Reading a minibinder interface, one side chain at a time

The surface this binder covers is mostly helical, with nonpolar side chains and glycines alongside polar and charged groups. It belongs to an HTH hxlR-type domain-containing protein from Bacteroidota. The binder has 64 residues and two helices.

Target sequence: MRYIENPYDCPVTRAMSIFGGKWKPIILNCIGESSLRFGKLNQLMPAISNKVLSNELKELETLGLIERTAFKESSQRVEYTLSDSGKSLMPVLHEIANWGNSNQAKKIVTEMVK

Starting binder: MSAEDLTVEELQDMAEKKSKEAVEKAEKSMRERGGLTDEDQKNLGFALTFQAYAYAKTVEKMRQ

Predicted complex (target, then binder):
Amino acid sequence: MRYIENPYDCPVTRAMSIFGGKWKPIILNCIGESSLRFGKLNQLMPAISNKVLSNELKELETLGLIERTAFKESSQRVEYTLSDSGKSLMPVLHEIANWGNSNQAKKIVTEMVK
Amino acid sequence: MSAEDLTVEELQDMAEKKSKEAVEKAEKSMRERGGLTDEDQKNLGFALTFQAYAYAKTVEKMRQ
């Protein structure tokens, strides 16, 4: 059988469910090896609304790519870090950026925007 | 108009839109036909390329 009954069985469809949004790769890149509060993430990405950032962080945590830490000493202090899975994804994002900077990627995007 | 004429914000918005369109079409094909068409696979590949380009330009801007 040549076709896929479940769209998430297709590797490209699965990748697009993670990388296909505007913010998820950007958020992962902003966190990097840091531990950041929500407010700092918002400062780094001024175009994202608080509601959208909150939803994206919940989804990334559910995907197991980031970890949320609430500090007992201050109930308002919450920070986000990359999980081991999120850290292992960063070299993949780096290679995606390298491909994106290629002349071939630019040609493809130019054709798509005409 | 070329890719270089778009701002990072425009690239991000278009990349998100094209990704959503490609995935939505692929899900419809799976639901209605039980499989992806050649067009679906091409559209997903183009959407991924667009995301890679948009991501690269976003990272480049953040380093400035």
């Amino acid at each position: 059988m040549r076709y896929i009954e479940n769209p998430y069985d297709c590797p490209v469809t699965r990748a697009m469910s993670i990388f296909g949004g505007k913010w998820k790769p950007i958020i992962l890149n902003c966190i990097g090896e840091s531990s950041l509060r929500f407010g700092k993430l918002n400062q780094l990405m001024p175009a994202i609304s608080n509601k959208v950032l909150s939803n994206e962080l919940k989804e990334l945590e559910t995907l197991g790519l980031i970890e949320r830490t609430a500090f007992k000493e201050s109930s308002q202090r919450v920070e986000y870090t990359l999980s081991d899975s999120g850290k292992s994804l960063m070299p993949v994002l780096h290679e995606i950026a390298n491909w994106g900077n290629s002349n071939q990627a630019k040609k493809i995007v130019t054709e798509m925007v005409k | 108009m070329s890719a270089e004429d778009l701002t990072v914000e425009e690239l991000q918005d278009m990349a998100e839109k094209k990704s959503k369109e490609a995935v939505e079409k692929a899900e419809k094909s799976m639901r209605e036909r039980g499989g992806l068409t050649d067009e679906d696979q091409k559209n997903l590949g183009f959407a991924l390329t667009f995301q890679a380009y948009a991501y690269a330009k976003t990272v480049e801007k953040m380093r400035q």

All structures and binding effects described here are computed, not measured. Each variant makes one change to the current lead, the best design so far, and only improvements are carried forward.

Problem: Can the Ser2Asp variant out-bind the starting design?

Solution: No, it is predicted to tie. Ser2, in the binder's opening loop, rests against target Thr110. The aspartate cannot be placed reliably, so its contacts are unknown, and serine stays.

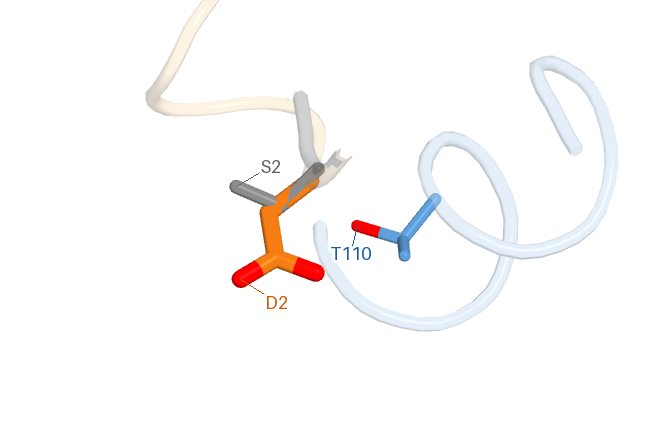
Ser2Asp beside target Thr110, with the old side chain gray, the new one orange and the target blue. Only one of the repeated predictions is pictured each time, with dashes for its possible hydrogen bonds; the text goes by what most predictions agree on, which may be fewer bonds.

Problem: Could Val59Leu boost affinity for the target?

Solution: Yes, it is predicted to boost binding. Valine, on the binder's second helix, only grazes target Asn29, whereas leucine packs against it. The longer reach probably helps, although binder Glu27 loses contact with target Pro7. This variant becomes the current lead.

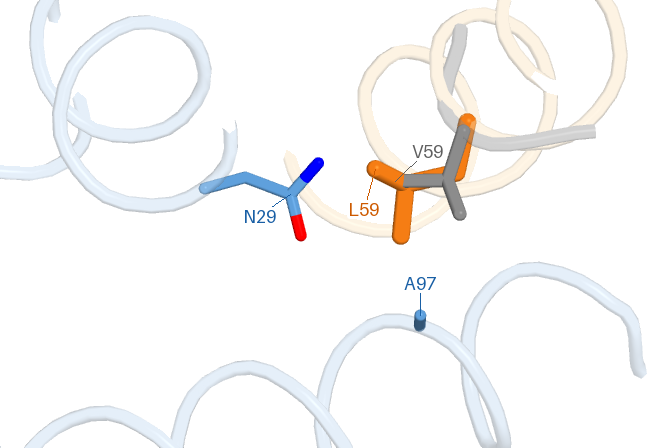
Val59Leu with target Asn29 and Ala97.

Problem: Is Tyr55Ala bad news for binding?

Solution: Yes, predicted binding suffers. This second-helix tyrosine lies against target Pro25, Leu93 and Ala97. The variant has no dependable pose, but a methyl group presumably cannot cover that nonpolar patch as the ring does. Tyrosine stays.

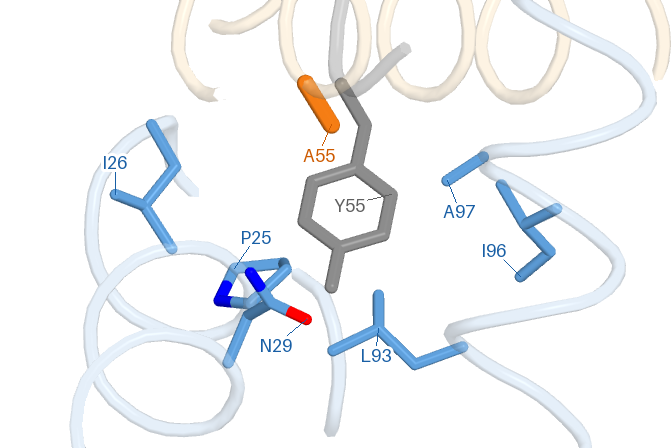
Tyr55Ala with target Pro25, Leu93, Ala97 and their neighbors.

Problem: Is the Leu11Phe variant likely to gain or lose affinity?

Solution: It is expected to lose affinity, so leucine is kept. Leu11, on the binder's first helix, only brushes target Val109. The phenylalanine's placement is uncertain, and the contacts do not explain the loss.

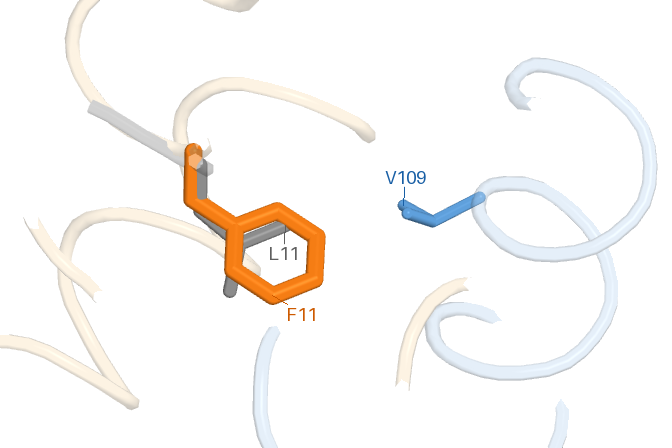
Leu11Phe near target Val109.

Problem: How does Tyr53Gln look for binding?

Solution: Very poor; modelled binding deteriorates sharply. From the second helix, tyrosine packs against target Lys106 and Val109. No trustworthy pose emerges for glutamine, but a flexible polar side chain is plausibly a weak substitute for a broad ring. The change is dropped.

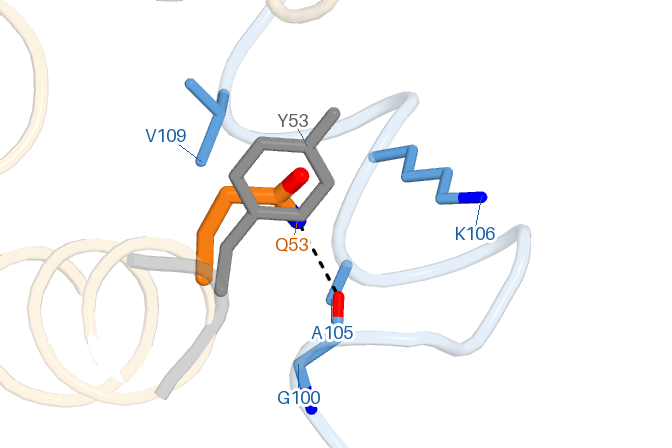
Tyr53Gln with target Gly100, Ala105, Lys106 and Val109.

Problem: Before Ala3Trp goes on an order sheet, does it hurt binding?

Solution: Yes, computed binding suffers badly. In the binder's opening loop, Ala3 sits against target Val109 and makes a backbone hydrogen bond to target Thr110. Tryptophan may be too bulky for that close approach, though its position is unresolved. Alanine remains.

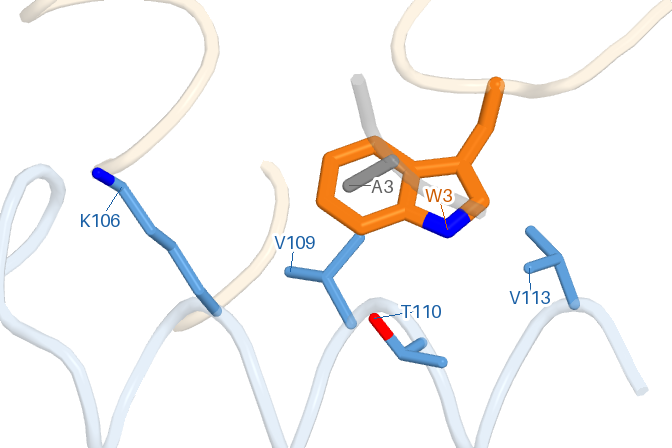
Ala3Trp with target Lys106, Val109, Thr110 and Val113.

Problem: Can the Glu27Arg variant out-bind the current lead?

Solution: Yes, it is predicted to, and it takes over. On the first helix, glutamate scarcely reaches target Tyr8. Arginine packs against target Asn6 and Tyr8 and forms a salt bridge with Asp9. Binder Met30 and Arg31 also gain contact with Tyr8, and binder Leu44 with target Thr13. In this design, a long positive side chain appears to suit that target loop.

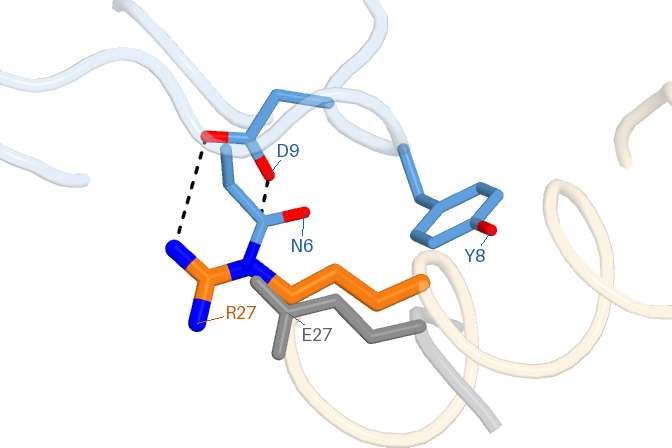
Glu27Arg with target Asn6, Tyr8 and Asp9.

Problem: Could Phe50Ala strengthen binding?

Solution: Yes, predicted binding strengthens, and the change is kept. The second-helix phenylalanine touches target Val109, Met112 and Val113, while alanine retains only Met112. However, binder Met14 now reaches Met112 and binder Thr49 hydrogen-bonds to target Trp99, though binder Leu44 leaves target Thr13. Removing the ring may let its neighbors settle more favorably.

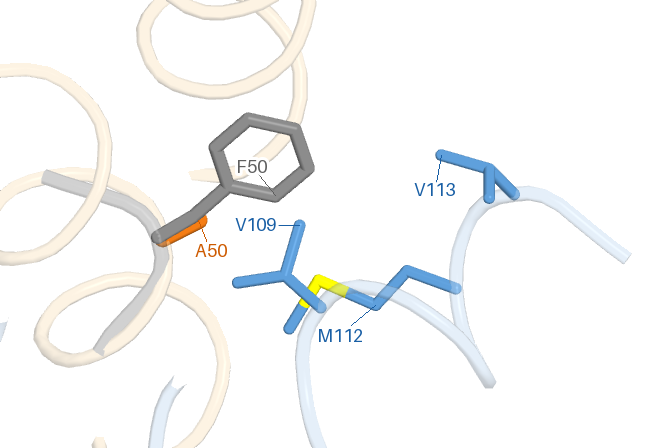
Phe50Ala with target Val109, Met112 and Val113.

Problem: Does Ala52Thr spell trouble for binding?

Solution: Yes, predicted binding falls steeply, so alanine stays. Either residue meets target Ile96 from the second helix. With threonine, binder Leu44 and Tyr53 gain contacts, but binder Met14 loses target Met112 and binder Thr49 loses its hydrogen bond to target Trp99. A branched, polar group in a snug site may shift the binder's seating.

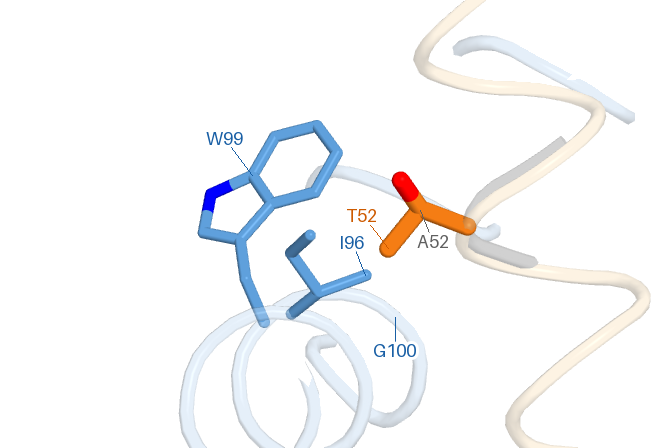
Ala52Thr with target Ile96, Trp99 and Gly100.

Problem: Should the Ala56Val variant gain or lose affinity?

Solution: It is expected to gain, and becomes the current lead. Valine keeps this second-helix position against target Ala97 and Gly100 and adds Asn101, probably filling spare room. Binder Leu59 picks up target Ile26 and binder Leu44 regains target Thr13, while binder Tyr55 loses target Leu93.

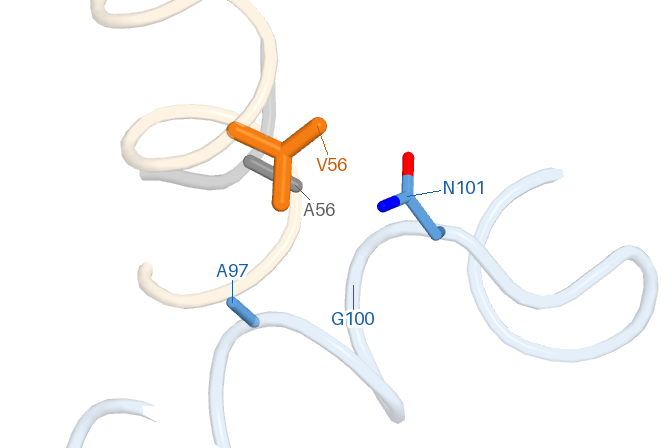
Ala56Val with target Ala97, Gly100 and Asn101.

Problem: How does the reversal Arg27Glu look for binding?

Solution: Unremarkable, with modelled binding about unchanged. Arginine's packing against target Asn6 and Tyr8 and its salt bridge to Asp9 give way to a glutamate hydrogen bond with Thr13. Binder Met30 and Leu44 lose contacts, while binder Glu16, Ser19 and Gln51 gain some. These shifts may cancel, suggesting that arginine's advantage depends on the surrounding design. Arginine stays.

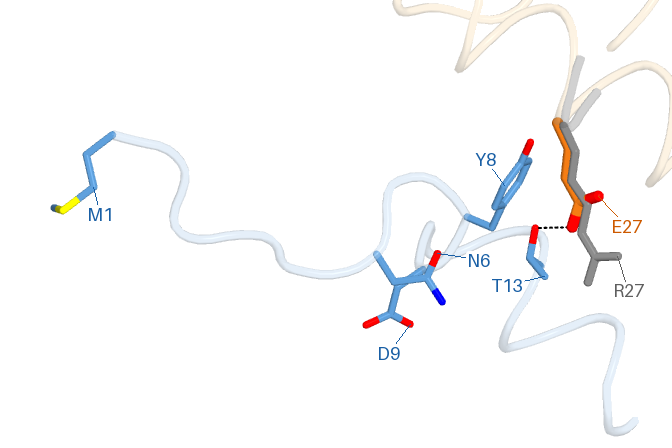
Arg27Glu with target Asn6, Tyr8, Asp9 and Thr13.

Problem: Would Gln51Ser hurt binding to the target?

Solution: No, it is predicted to help, and it is carried forward. Glutamine, on the second helix, packs against target Gly20 and hydrogen-bonds to its backbone. Serine merely skims target Met16, Phe19 and Gly20, but binder Ser19 now meets Gly20 and binder Glu16 meets target Lys22. The shorter side chain may let the first helix approach.

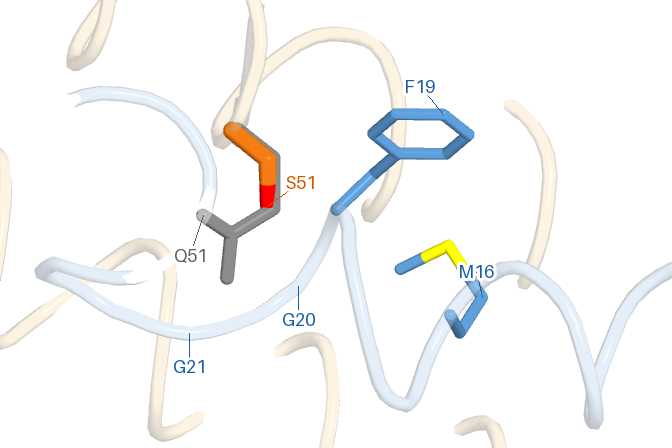
Gln51Ser with target Met16, Phe19, Gly20 and Gly21.

Problem: Can the Val23Thr variant bind better than the current lead?

Solution: No, the prediction is a tie, and valine stays. This first-helix valine contacts target Thr13 and Met16. Threonine, similarly shaped but more polar, keeps only Thr13, while binder Gln12 gains target Trp23, perhaps offsetting the loss.

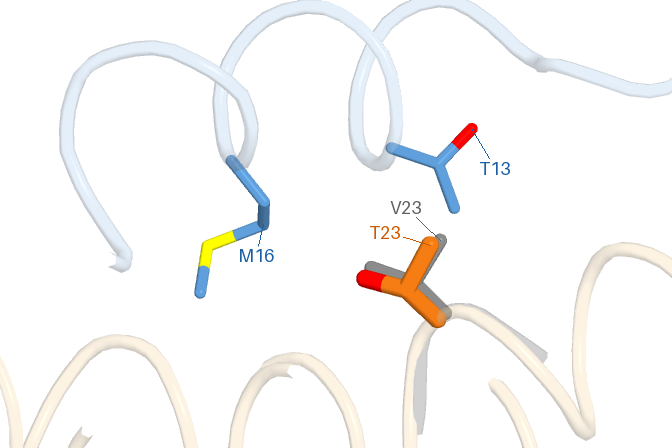
Val23Thr with target Thr13 and Met16.

Problem: Could Ser2Tyr raise affinity?

Solution: No, computed binding stays about level, so serine remains. In the current lead, this loop serine hardly touches target Thr110 and Val113. Tyrosine lies against Thr110, binder Met1 replaces Leu6 on target Val113, and binder Lys18 reaches target Met112. Since aspartate also ties, the position seems tolerant.

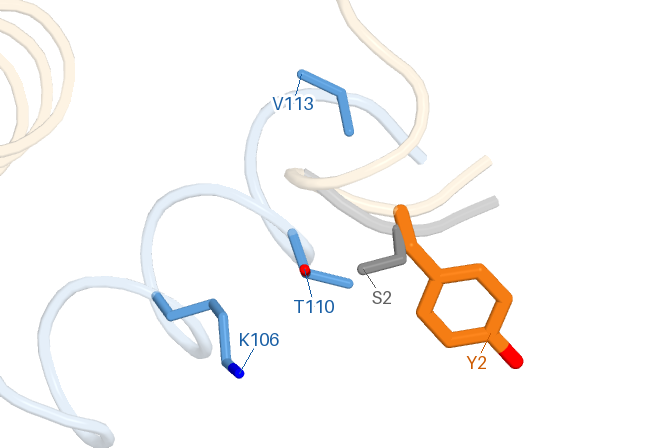
Ser2Tyr with target Lys106, Thr110 and Val113.

Problem: Is Gln12Ile bad news for binding?

Solution: Yes, predicted binding weakens. Both side chains reach from the first helix to target Lys22, but with isoleucine the salt bridge between binder Asp13 and that lysine disappears. Binder Met14 gains target Val113, apparently without making up for it. A polar neighbor may better support the charge pair, and glutamine is kept.

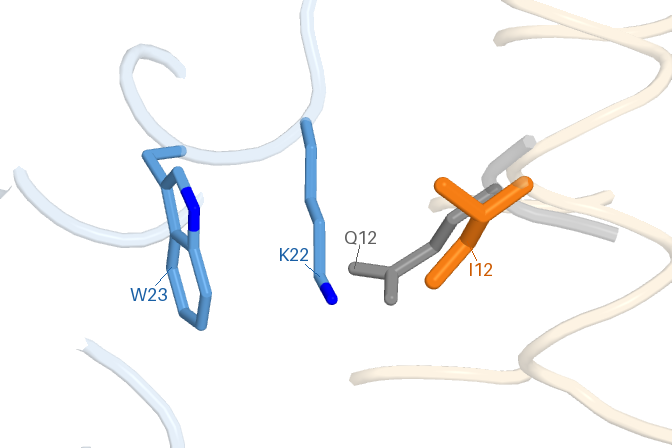
Gln12Ile with target Lys22 and Trp23.

Problem: Is the Thr49Tyr variant likely to gain or lose affinity?

Solution: It is expected to lose affinity, so threonine stays. Tyrosine preserves this second-helix position's packing against target Trp99, Ala105 and Ile108 and adds Gln104, but the hydrogen bond to Trp99 is gone. Binder Met1, Gln12 and Lys18 also gain contacts, suggesting that the bond or threonine's compact fit matters more than extra packing.

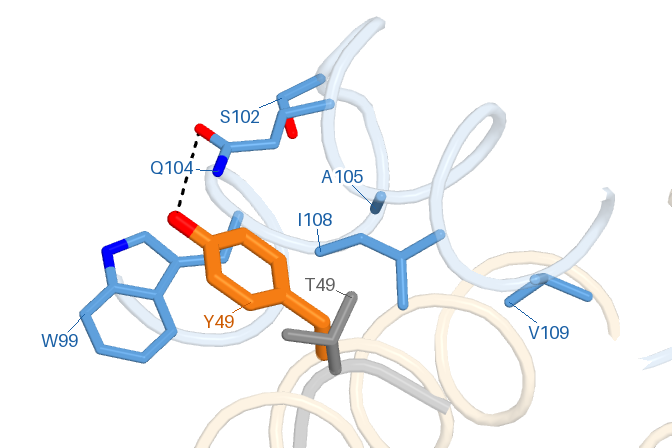
Thr49Tyr with target Trp99, Gln104, Ala105, Ile108 and their neighbors.

The best design overall is Glu27Arg/Phe50Ala/Gln51Ser/Ala56Val/Val59Leu. It is predicted to bind far better than the start, and its interface is modelled with confidence.

Final binder: MSAEDLTVEELQDMAEKKSKEAVEKARKSMRERGGLTDEDQKNLGFALTASAYAYVKTLEKMRQ

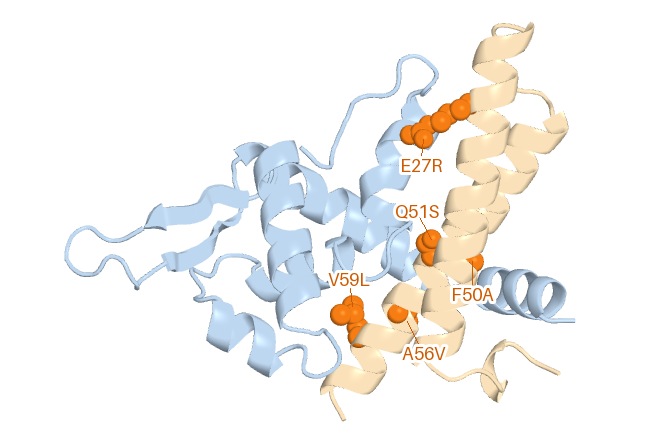
The final complex, with the target pale blue, the binder pale orange and side chains that differ from the start as orange spheres.

The predictions favor a binder whose second helix matches side-chain size to each site. They favor tyrosines at binder positions 53 and 55, the first against target Lys106 and Val109, the second against Pro25, Ile26 and Ala97. Modestly larger nonpolar residues, valine at 56 and leucine at 59, extend the packing. Binder positions 50, 51 and 52 do best small, and 49 as a threonine that hydrogen-bonds to target Trp99.

Elsewhere, the predictions favor a compact binder Ala3 near target Val109, and polar binder Gln12 beside the salt bridge from Asp13 to target Lys22. Binder Arg27 suits the loop around target Asp9, although glutamate matches it in a later design, and positions 2 and 23 tolerate the alternatives tried. The changes to avoid for predicted binding are removing either tyrosine ring, putting isoleucine at position 12, and adding bulk at binder positions 3, 11, 49 or 52.